User: The target is a NIPSNAP family protein from Roseibium: MLYDHRTYTCRPGTIKKHLKLYGEHGYDVQRKHLGQPVVYGAVESGNVNSYVHIWVYKDAADRAQRRAALGADPAWQAYLTKSADAAFLVSQVNQLMLPTAFFDPSET

The starting nanobody, numbered sequentially, is: QVQLQESGGGLVQAGGSLRLSCVASGRTSSNDQFVWFRQAPGKERKFVAAIEYGITAYAESVKGRFTISRDNAKNTVHLQMNSLKPEDTAVYYCHSLDSDDARSYWGKGTQVTVSS

Predicted structure:
């Protein structure tokens, strides 16, 4: 199992507009290629202009293949163009994570 | 935009070695993922190896024989292919994926042919 933990930050006042744009144009095509995310949530306290989404893969090979398929999909390319034109996002970071020996994600 | 140029393909006898290179130009980040895929005639494009943040991954069929590496200063990714087998015959494609938004770039490919 390989996790990809992603934190995206929007300009203040724009996160709801961004998530609407993503929900309408990006989410379905991303799920089509990457599968169901482990978590997809807006930050409720603290930096409320950020949201977190976590994806799961069998391994790095699976991640590379599925992300390449996503990048080649015209619907994803169209979403990326809309997102860039709207300019709501100001930063995007990720961390690749491995499960610990004691954690079984299938039990949650 | 990112542009990718592969080189180093060719004809080699089984058991031989080749070193592929992929030079990235344009806007790149040290955090971008680079992947080698290969495609044999009439078959689907298949994963070979990936590198991101210095973390490497390999298809089971190439583990121990192939090594992926990246030279960030030269924006170049290498695939060292040792102990080549006829089943390694394919067009090898370099692929770059933006670490932030998954924007994807492909090279034109380089032919590798392994004769028995």
């Amino acid at each position: 199992m390989l996790y990809d933990h992603r934190t995206y930050t929007c300009r203040p006042g724009t996160i709801k507009k961004h998530l609407k744009l993503y929900g309408e144009h990006g989410y379905d095509v991303q799920r089509k290629h990457l599968g169901q995310p482990v978590v997809y949530g807006a930050v409720e306290s603290g930096n409320v202009n950020s949201y977190v989404h976590i994806w799961v893969y069998k391994d790095a090979a699976d991640r590379a293949q599925r992300r390449a398929a996503l990048g080649a999909d015209p619907a994803w390319q169209a979403y990326l163009t809309k997102s860039a034109d709207a300019a709501f996002l100001v930063s995007q970071v990720n961390q690749l994570m491995l499960p610990t020996a004691f954690f079984d994600p299938s039990e949650t | 935009q990112v542009q990718l140029q592969e080189s180093g393909g060719g004809l080699v006898q089984a058991g031989g070695s080749l070193r592929l290179s992929c030079v990235a130009s344009g806007r790149t980040s040290s955090n971008d993922q680079f992947v080698w895929f290969r495609q044999a005639p009439g078959k689907e494009r298949k994963f070979v190896a990936a590198i991101e943040y210095g973390i490497t991954a390999y298809a089971e069929s190439v583990k121990g024989r192939f090594t992926i590496s990246r030279d960030n200063a030269k924006n170049t990714v290498h695939l060292q292919m040792n102990s080549l087998k006829p089943e390694d015959t394919a067009v090898y494609y370099c692929h770059s994926l933006d670490s932030d938004d998954a924007r994807s770039y492909w090279g034109k490919g380089t032919q590798v042919t392994v004769s028995s």

All structures and binding effects here are computed predictions, not measurements.

What happens if the nanobody's Gln33, a CDR1 residue resting against target Ala64, is mutated to Phe?

Expert: Predicted affinity falls, and the variant has no reliably placed complex. A rigid ring may be too bulky this close to the target helix. Gln33 stays.

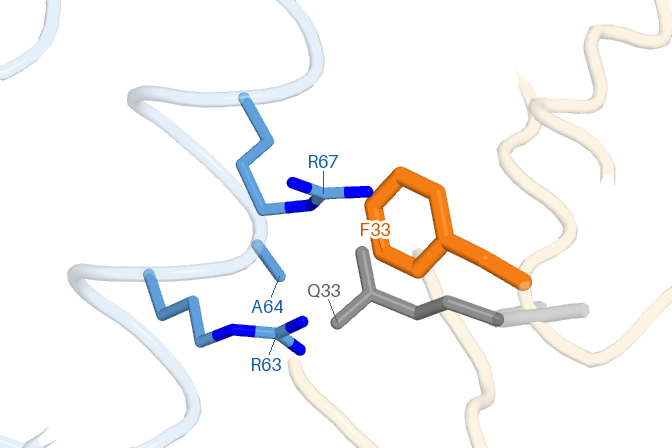
Gln33 to Phe near target Arg63, Ala64 and Arg67, with the old side chain gray, the new one orange and target residues blue. These views use one predicted model apiece and draw its polar contacts as dashes; only those that persist from model to model count as bonds in the text.

User: In CDR3, Arg103 lies against target Leu80. What about Arg103 to Trp?

Expert: This is a better predicted binder and becomes the parent. Trp keeps the Leu80 contact and adds target Thr81. Its broad ring probably covers this helical patch better than a flexible, charged chain.

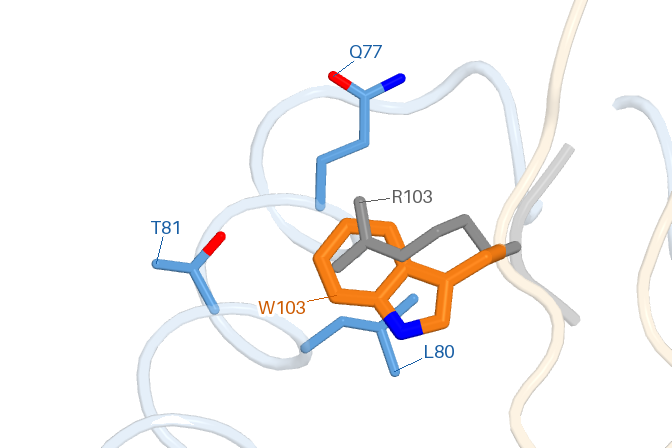
Arg103 to Trp, with target Gln77, Leu80 and Thr81.

User: Asp100 hydrogen-bonds through its backbone to target Arg6, Tyr8 and Gln92, and also packs against Gln92. How does Asp100 to Phe fare?

Expert: The mutation is predicted to be harmless but no improvement, so Asp stays. Phe loses those hydrogen bonds and lies against target Gln92 and Val93, perhaps trading polar contacts evenly for packing.

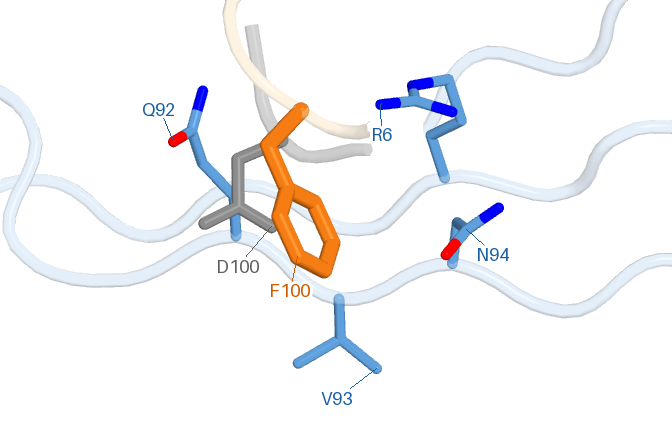
Asp100 to Phe, with target Arg6, Gln92, Val93 and Asn94.

User: Also in CDR3, Leu97 touches target Arg67, and Ser104 touches target Gly71. What about Leu97 to Lys together with Ser104 to His?

Expert: Predicted affinity falls sharply, and the pair is dropped. The binding geometry becomes uncertain. Lys could be repelled by Arg67, and His could crowd the helix at Gly71, but their effects cannot be separated.

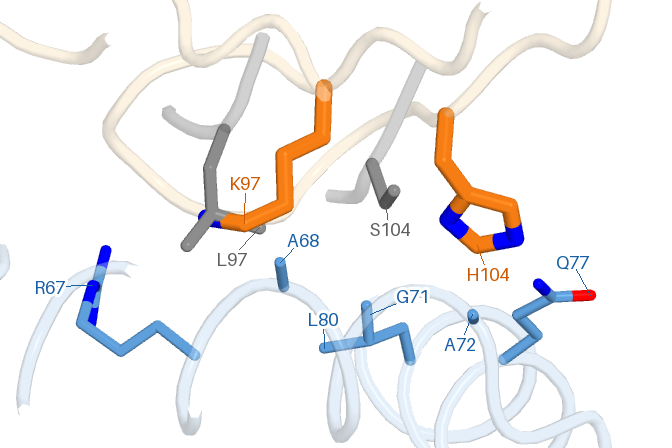
Leu97 to Lys and Ser104 to His, with target Arg67, Ala68, Gly71 and nearby residues.

User: And Ser104 to Gly alone, at that same contact with target Gly71?

Expert: Predicted affinity is about unchanged, and Ser stays. Gly makes no consistent target contact, while the nanobody's Trp103 picks up target Gln77. The serine side chain seems to contribute little.

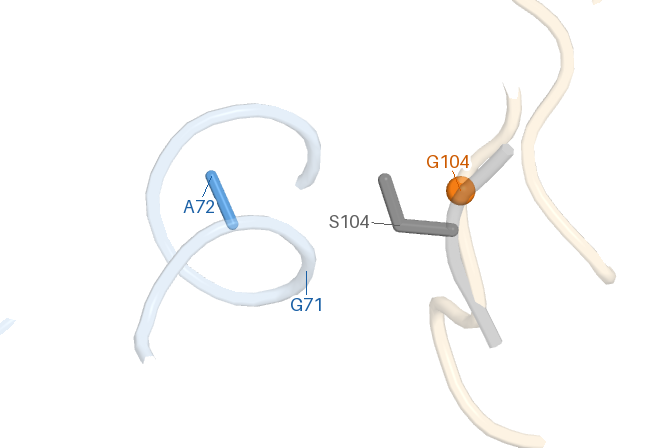
Ser104 to Gly, with target Gly71 and Ala72.

User: Ala102 in CDR3 only grazes target Arg67, Gly71, Trp76 and Leu80. What does Ala102 to Glu do?

Expert: Predicted affinity rises, and Glu102 joins Trp103 in the parent. Glu hydrogen-bonds to target Tyr8 and packs against Tyr8 and Leu80, apparently filling space that Ala leaves empty. Nearby target arginines may also suit its charge.

Other nanobody contacts shift. Gln33 bonds to Arg67, Trp103 reaches Gln77, and the Ser99 backbone switches from Arg6 to Gln92. Asp100 gives up its Tyr8 bond and Gln92 packing.

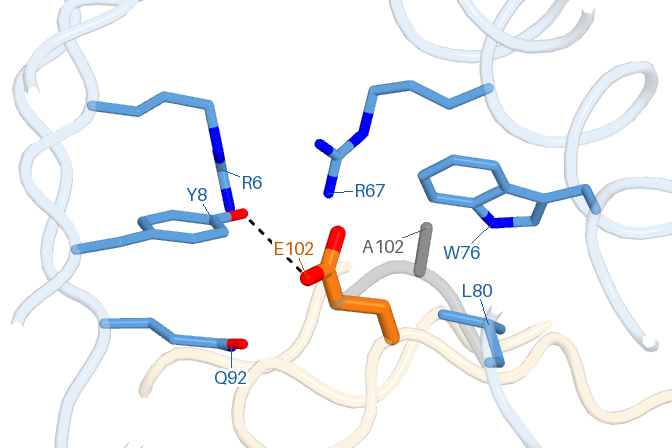
Ala102 to Glu, with target Arg6, Tyr8, Arg67, Trp76, Leu80 and Gln92.

User: Trp103 now rests on target Gln77 and Leu80. What about Trp103 to Pro?

Expert: The calculation disfavors it, so Trp stays. Pro hardly reaches Leu80, the nanobody's Glu102 loses its hold on target Tyr8, and its Ser99 loses the bond to Gln92. Losing the large ring and restricting the backbone probably both unsettle the loop.

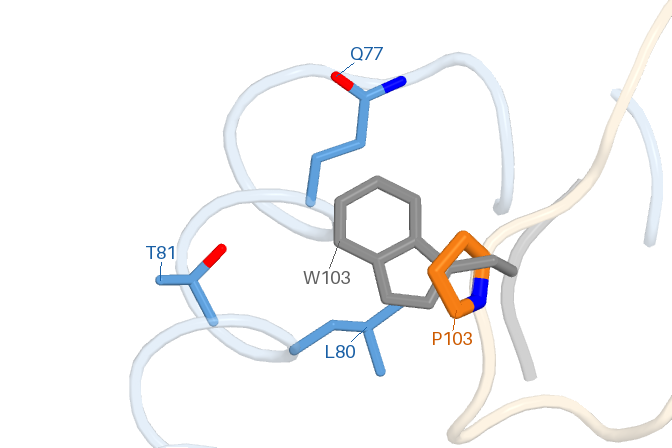
Trp103 to Pro, with target Gln77, Leu80 and Thr81.

User: And Trp103 to Glu, in the same spot over target Gln77 and Leu80?

Expert: That is a much poorer predicted binder and is set aside. Glu only brushes Leu80, and the nanobody again loses Ser99's bond to Gln92 and Glu102's packing on Tyr8. A carboxylate likely suits this partly hydrophobic patch badly, especially in an already acidic loop.

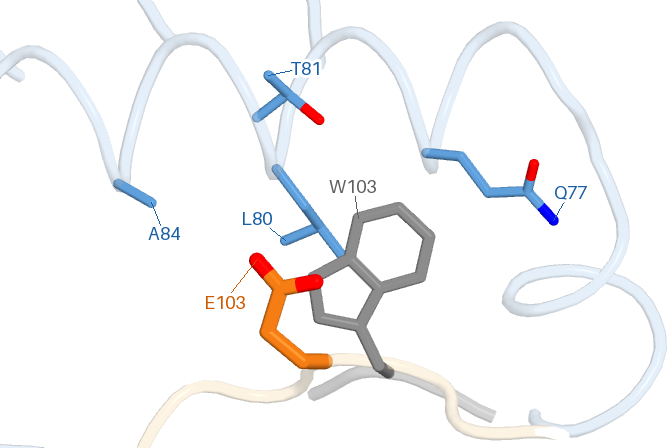
Trp103 to Glu, with target Gln77, Leu80, Thr81 and Ala84.

User: Asp101 in CDR3 has just a glancing contact with target Leu80. How does Asp101 to Leu fare?

Expert: It is predicted to be harmful, and Asp stays. Leu makes no closer contact, and the neighboring Glu102 stops packing against target Tyr8. This position may matter more for loop shape than for direct contact.

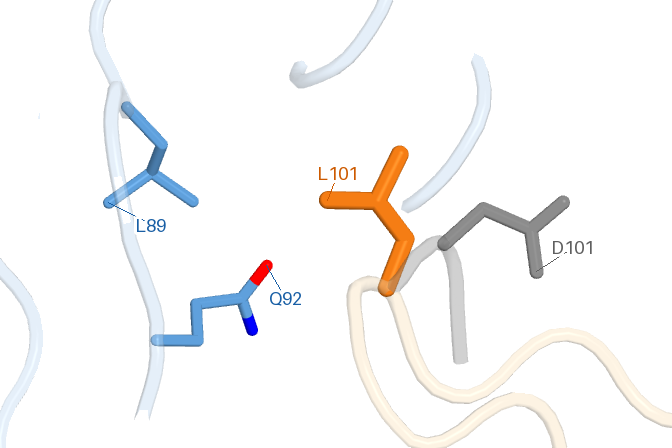
Asp101 to Leu, with target Leu89 and Gln92.

User: In CDR2, Ala57 sits against target Ala60. What about Ala57 to Leu?

Expert: Predicted affinity drops steeply, so Ala is kept. No dependable binding arrangement emerges. Two alanines in contact suggest a close approach, with little room for Leu.

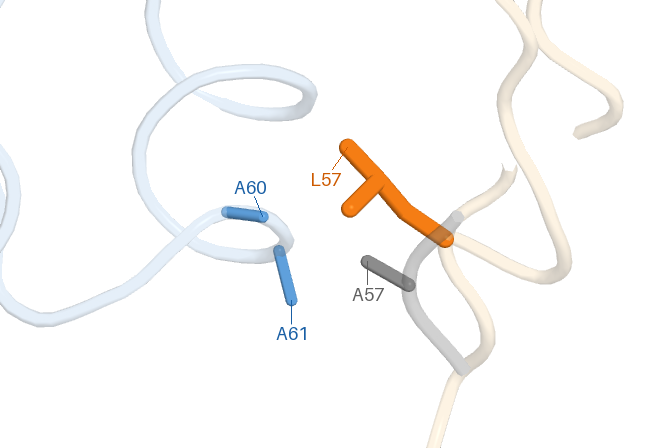
Ala57 to Leu, with target Ala60 and Ala61.

User: Asp100 now holds one backbone hydrogen bond, to target Gln92. What does Asp100 to Glu do?

Expert: The calculation is indifferent, and the parent stands. Glu makes the same bond, which fits a contact that does not use the side chain.

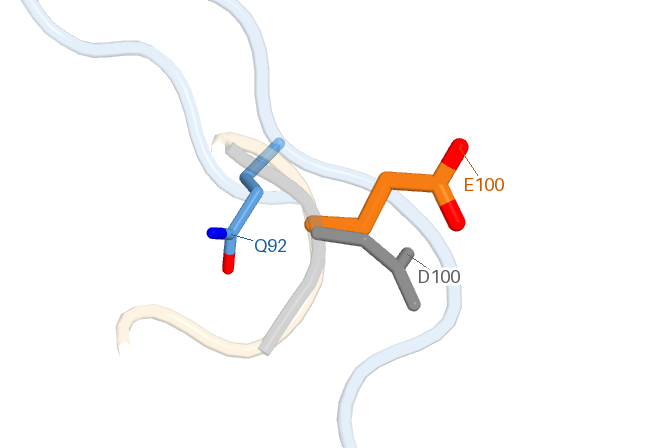
Asp100 to Glu, with target Gln92.

User: Back at Ser104, against target Gly71, what about Ser104 to Lys?

Expert: The calculation strongly disfavors it, and Ser remains. The nanobody cannot be placed with confidence. Since Gly is tolerated, Lys may be too long here, or its charge too near target Arg67. Crowding would also fit the earlier pair containing His104.

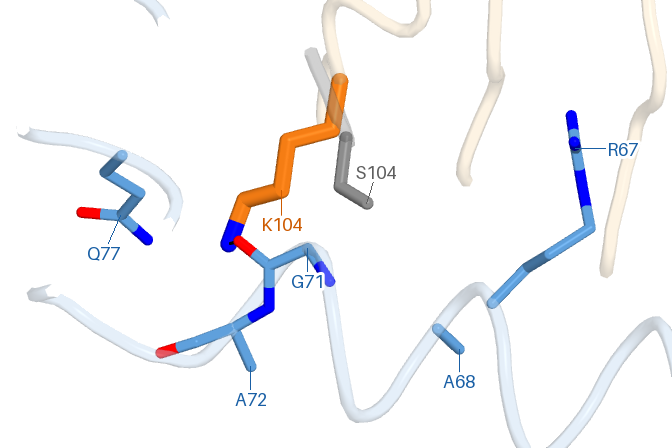
Ser104 to Lys, with target Arg67, Ala68, Gly71, Ala72 and Gln77.

User: Ser99 in CDR3 bonds through its backbone to target Gln92, and Asp101 skims target Leu80. How about Ser99 to Asn with Asp101 to Thr?

Expert: Predicted affinity rises greatly, and both mutations enter the parent. Asn99 hydrogen-bonds to target Arg6 through both backbone and side chain, bonds to Arg63 and packs against Asn94. Thr101 only brushes Leu80 and Gln92.

Elsewhere in the nanobody, Glu102 gains a salt bridge with Arg67 and packing on Trp76, and Glu52 reaches Leu96. Gln33 lets go of Arg67, and Ser104 of Gly71. The Asn amide plausibly suits the two arginines while Thr helps shape the loop, but neither mutation can be credited alone.

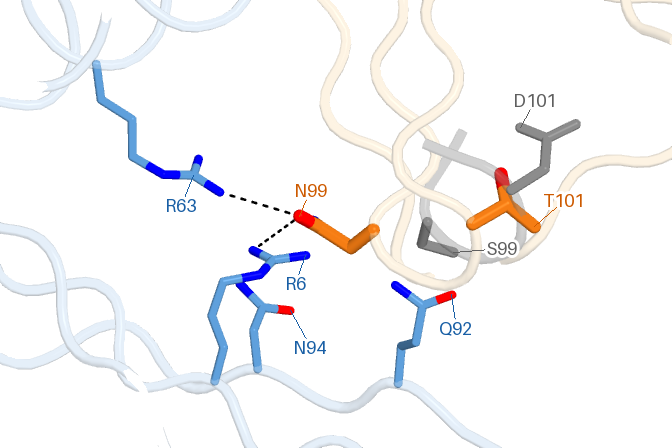
Ser99 to Asn and Asp101 to Thr, with target Arg6, Arg63, Gln92 and Asn94.

User: Thr101 lightly touches target Leu80 and Gln92. What about Thr101 to Leu?

Expert: It is predicted to be very harmful, so Thr stays. Leu touches the same residues just as lightly, but other nanobody contacts move. Asn99 loses its side-chain bond to Arg6 and its Asn94 packing while gaining a bond to Arg67. Glu52 leaves Leu96, and the Asp100 backbone bonds to Gln92. Leu at 101 has now disturbed its neighbors in two parents, suggesting an effect on loop shape.

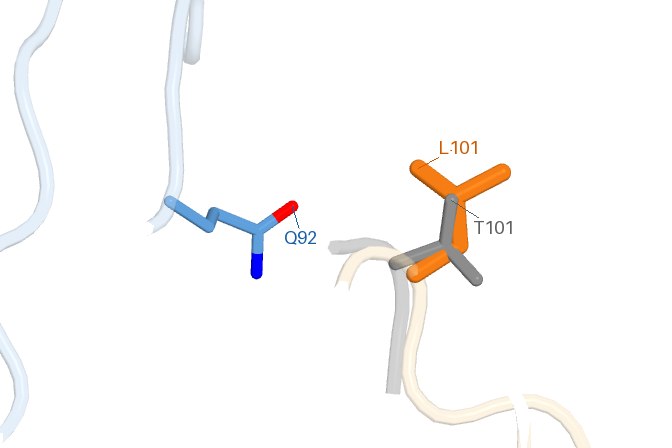
Thr101 to Leu, with target Gln92.

User: Leu97 still lies against target Arg67. What happens with Leu97 to Trp?

Expert: This variant is a poorer predicted binder, and Leu is retained. Trp keeps Arg67 and adds target Leu70, and the nanobody's Gln33 bonds to Arg67 again. However, its Asn99 loses the side-chain bonds to Arg6 and Arg63, and its Glu52 loses Leu96. The extra bulk probably displaces more useful contacts than it adds.

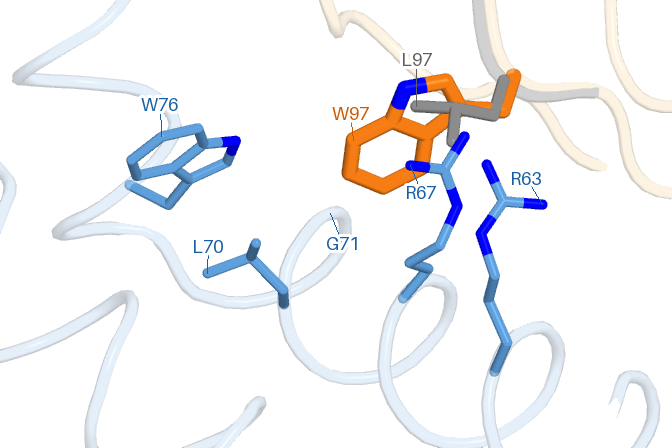
Leu97 to Trp, with target Arg63, Arg67, Leu70, Gly71 and Trp76.

User: Glu52 in CDR2 forms a salt bridge with target Arg63 and touches Leu96. Asn99 bonds to target Arg6 and Arg63 and touches Asn94. What about Glu52 to Ala with Asn99 to Tyr?

Expert: Predicted affinity falls a long way, and the parent is kept. Ala52 scarcely meets Arg63, and Tyr99 bonds to Gln92 and the Asn94 backbone instead of the arginines. The nanobody's Val35 and Phe47 come off Ala64, and its Glu102 stops packing on Tyr8. New contacts from Gln33 to Arg67, Glu102 to Leu80 and Ser104 to Gly71 do not compensate. Stripping Arg63 of both partners is a likely cause, though each mutation's share is unknown.

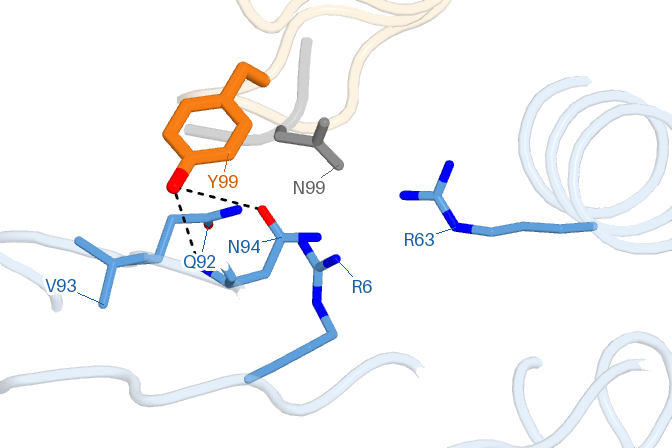
Asn99 to Tyr, with target Arg6, Arg63, Gln92, Val93 and Asn94.

User: Which design comes out best, and what does this target want?

Expert: The best design carries Ser99 to Asn, Asp101 to Thr, Ala102 to Glu and Arg103 to Trp. It is a far better predicted binder than the start, with a confidently modelled interface.

Its sequence is: QVQLQESGGGLVQAGGSLRLSCVASGRTSSNDQFVWFRQAPGKERKFVAAIEYGITAYAESVKGRFTISRDNAKNTVHLQMNSLKPEDTAVYYCHSLDNDTEWSYWGKGTQVTVSS

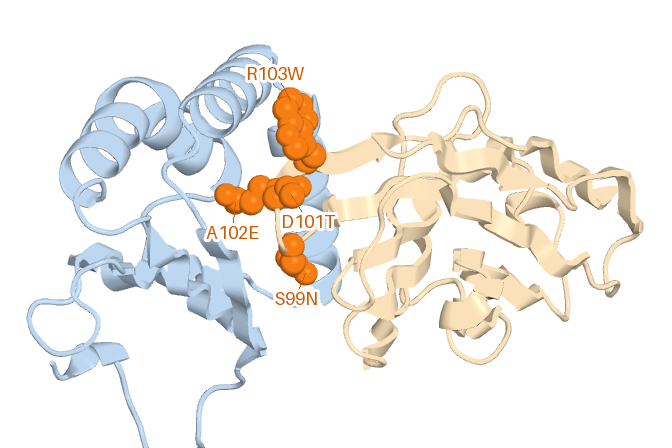
The final complex, with the target pale blue, the nanobody pale orange and side chains that differ from the start as orange spheres.

The predictions favor acidic or amide partners for the target's arginines. The nanobody's Glu52 pairs with Arg63, its Asn99 bridges Arg6 and Arg63, and its Glu102 pairs with Arg67 while bonding to Tyr8 and Gln92. They also favor a large aromatic at nanobody position 103, over target Gln77 and Leu80, and the moderately sized Leu97 against Arg67.

In the model, the nanobody's Gln33, Val35, Phe37, Phe47 and His95 cover the target helix from Ala61 to Ala68, and its Tyr53 bonds to Asn94. On the nanobody, the predictions favor small residues at 57 and 104 and a compact polar one at 101, while 100 accepts Asp, Glu or Phe in the parents tested. They argue against Phe at 33, Leu at 57 or 101, Trp at 97, Pro or Glu at 103, and Lys at 104.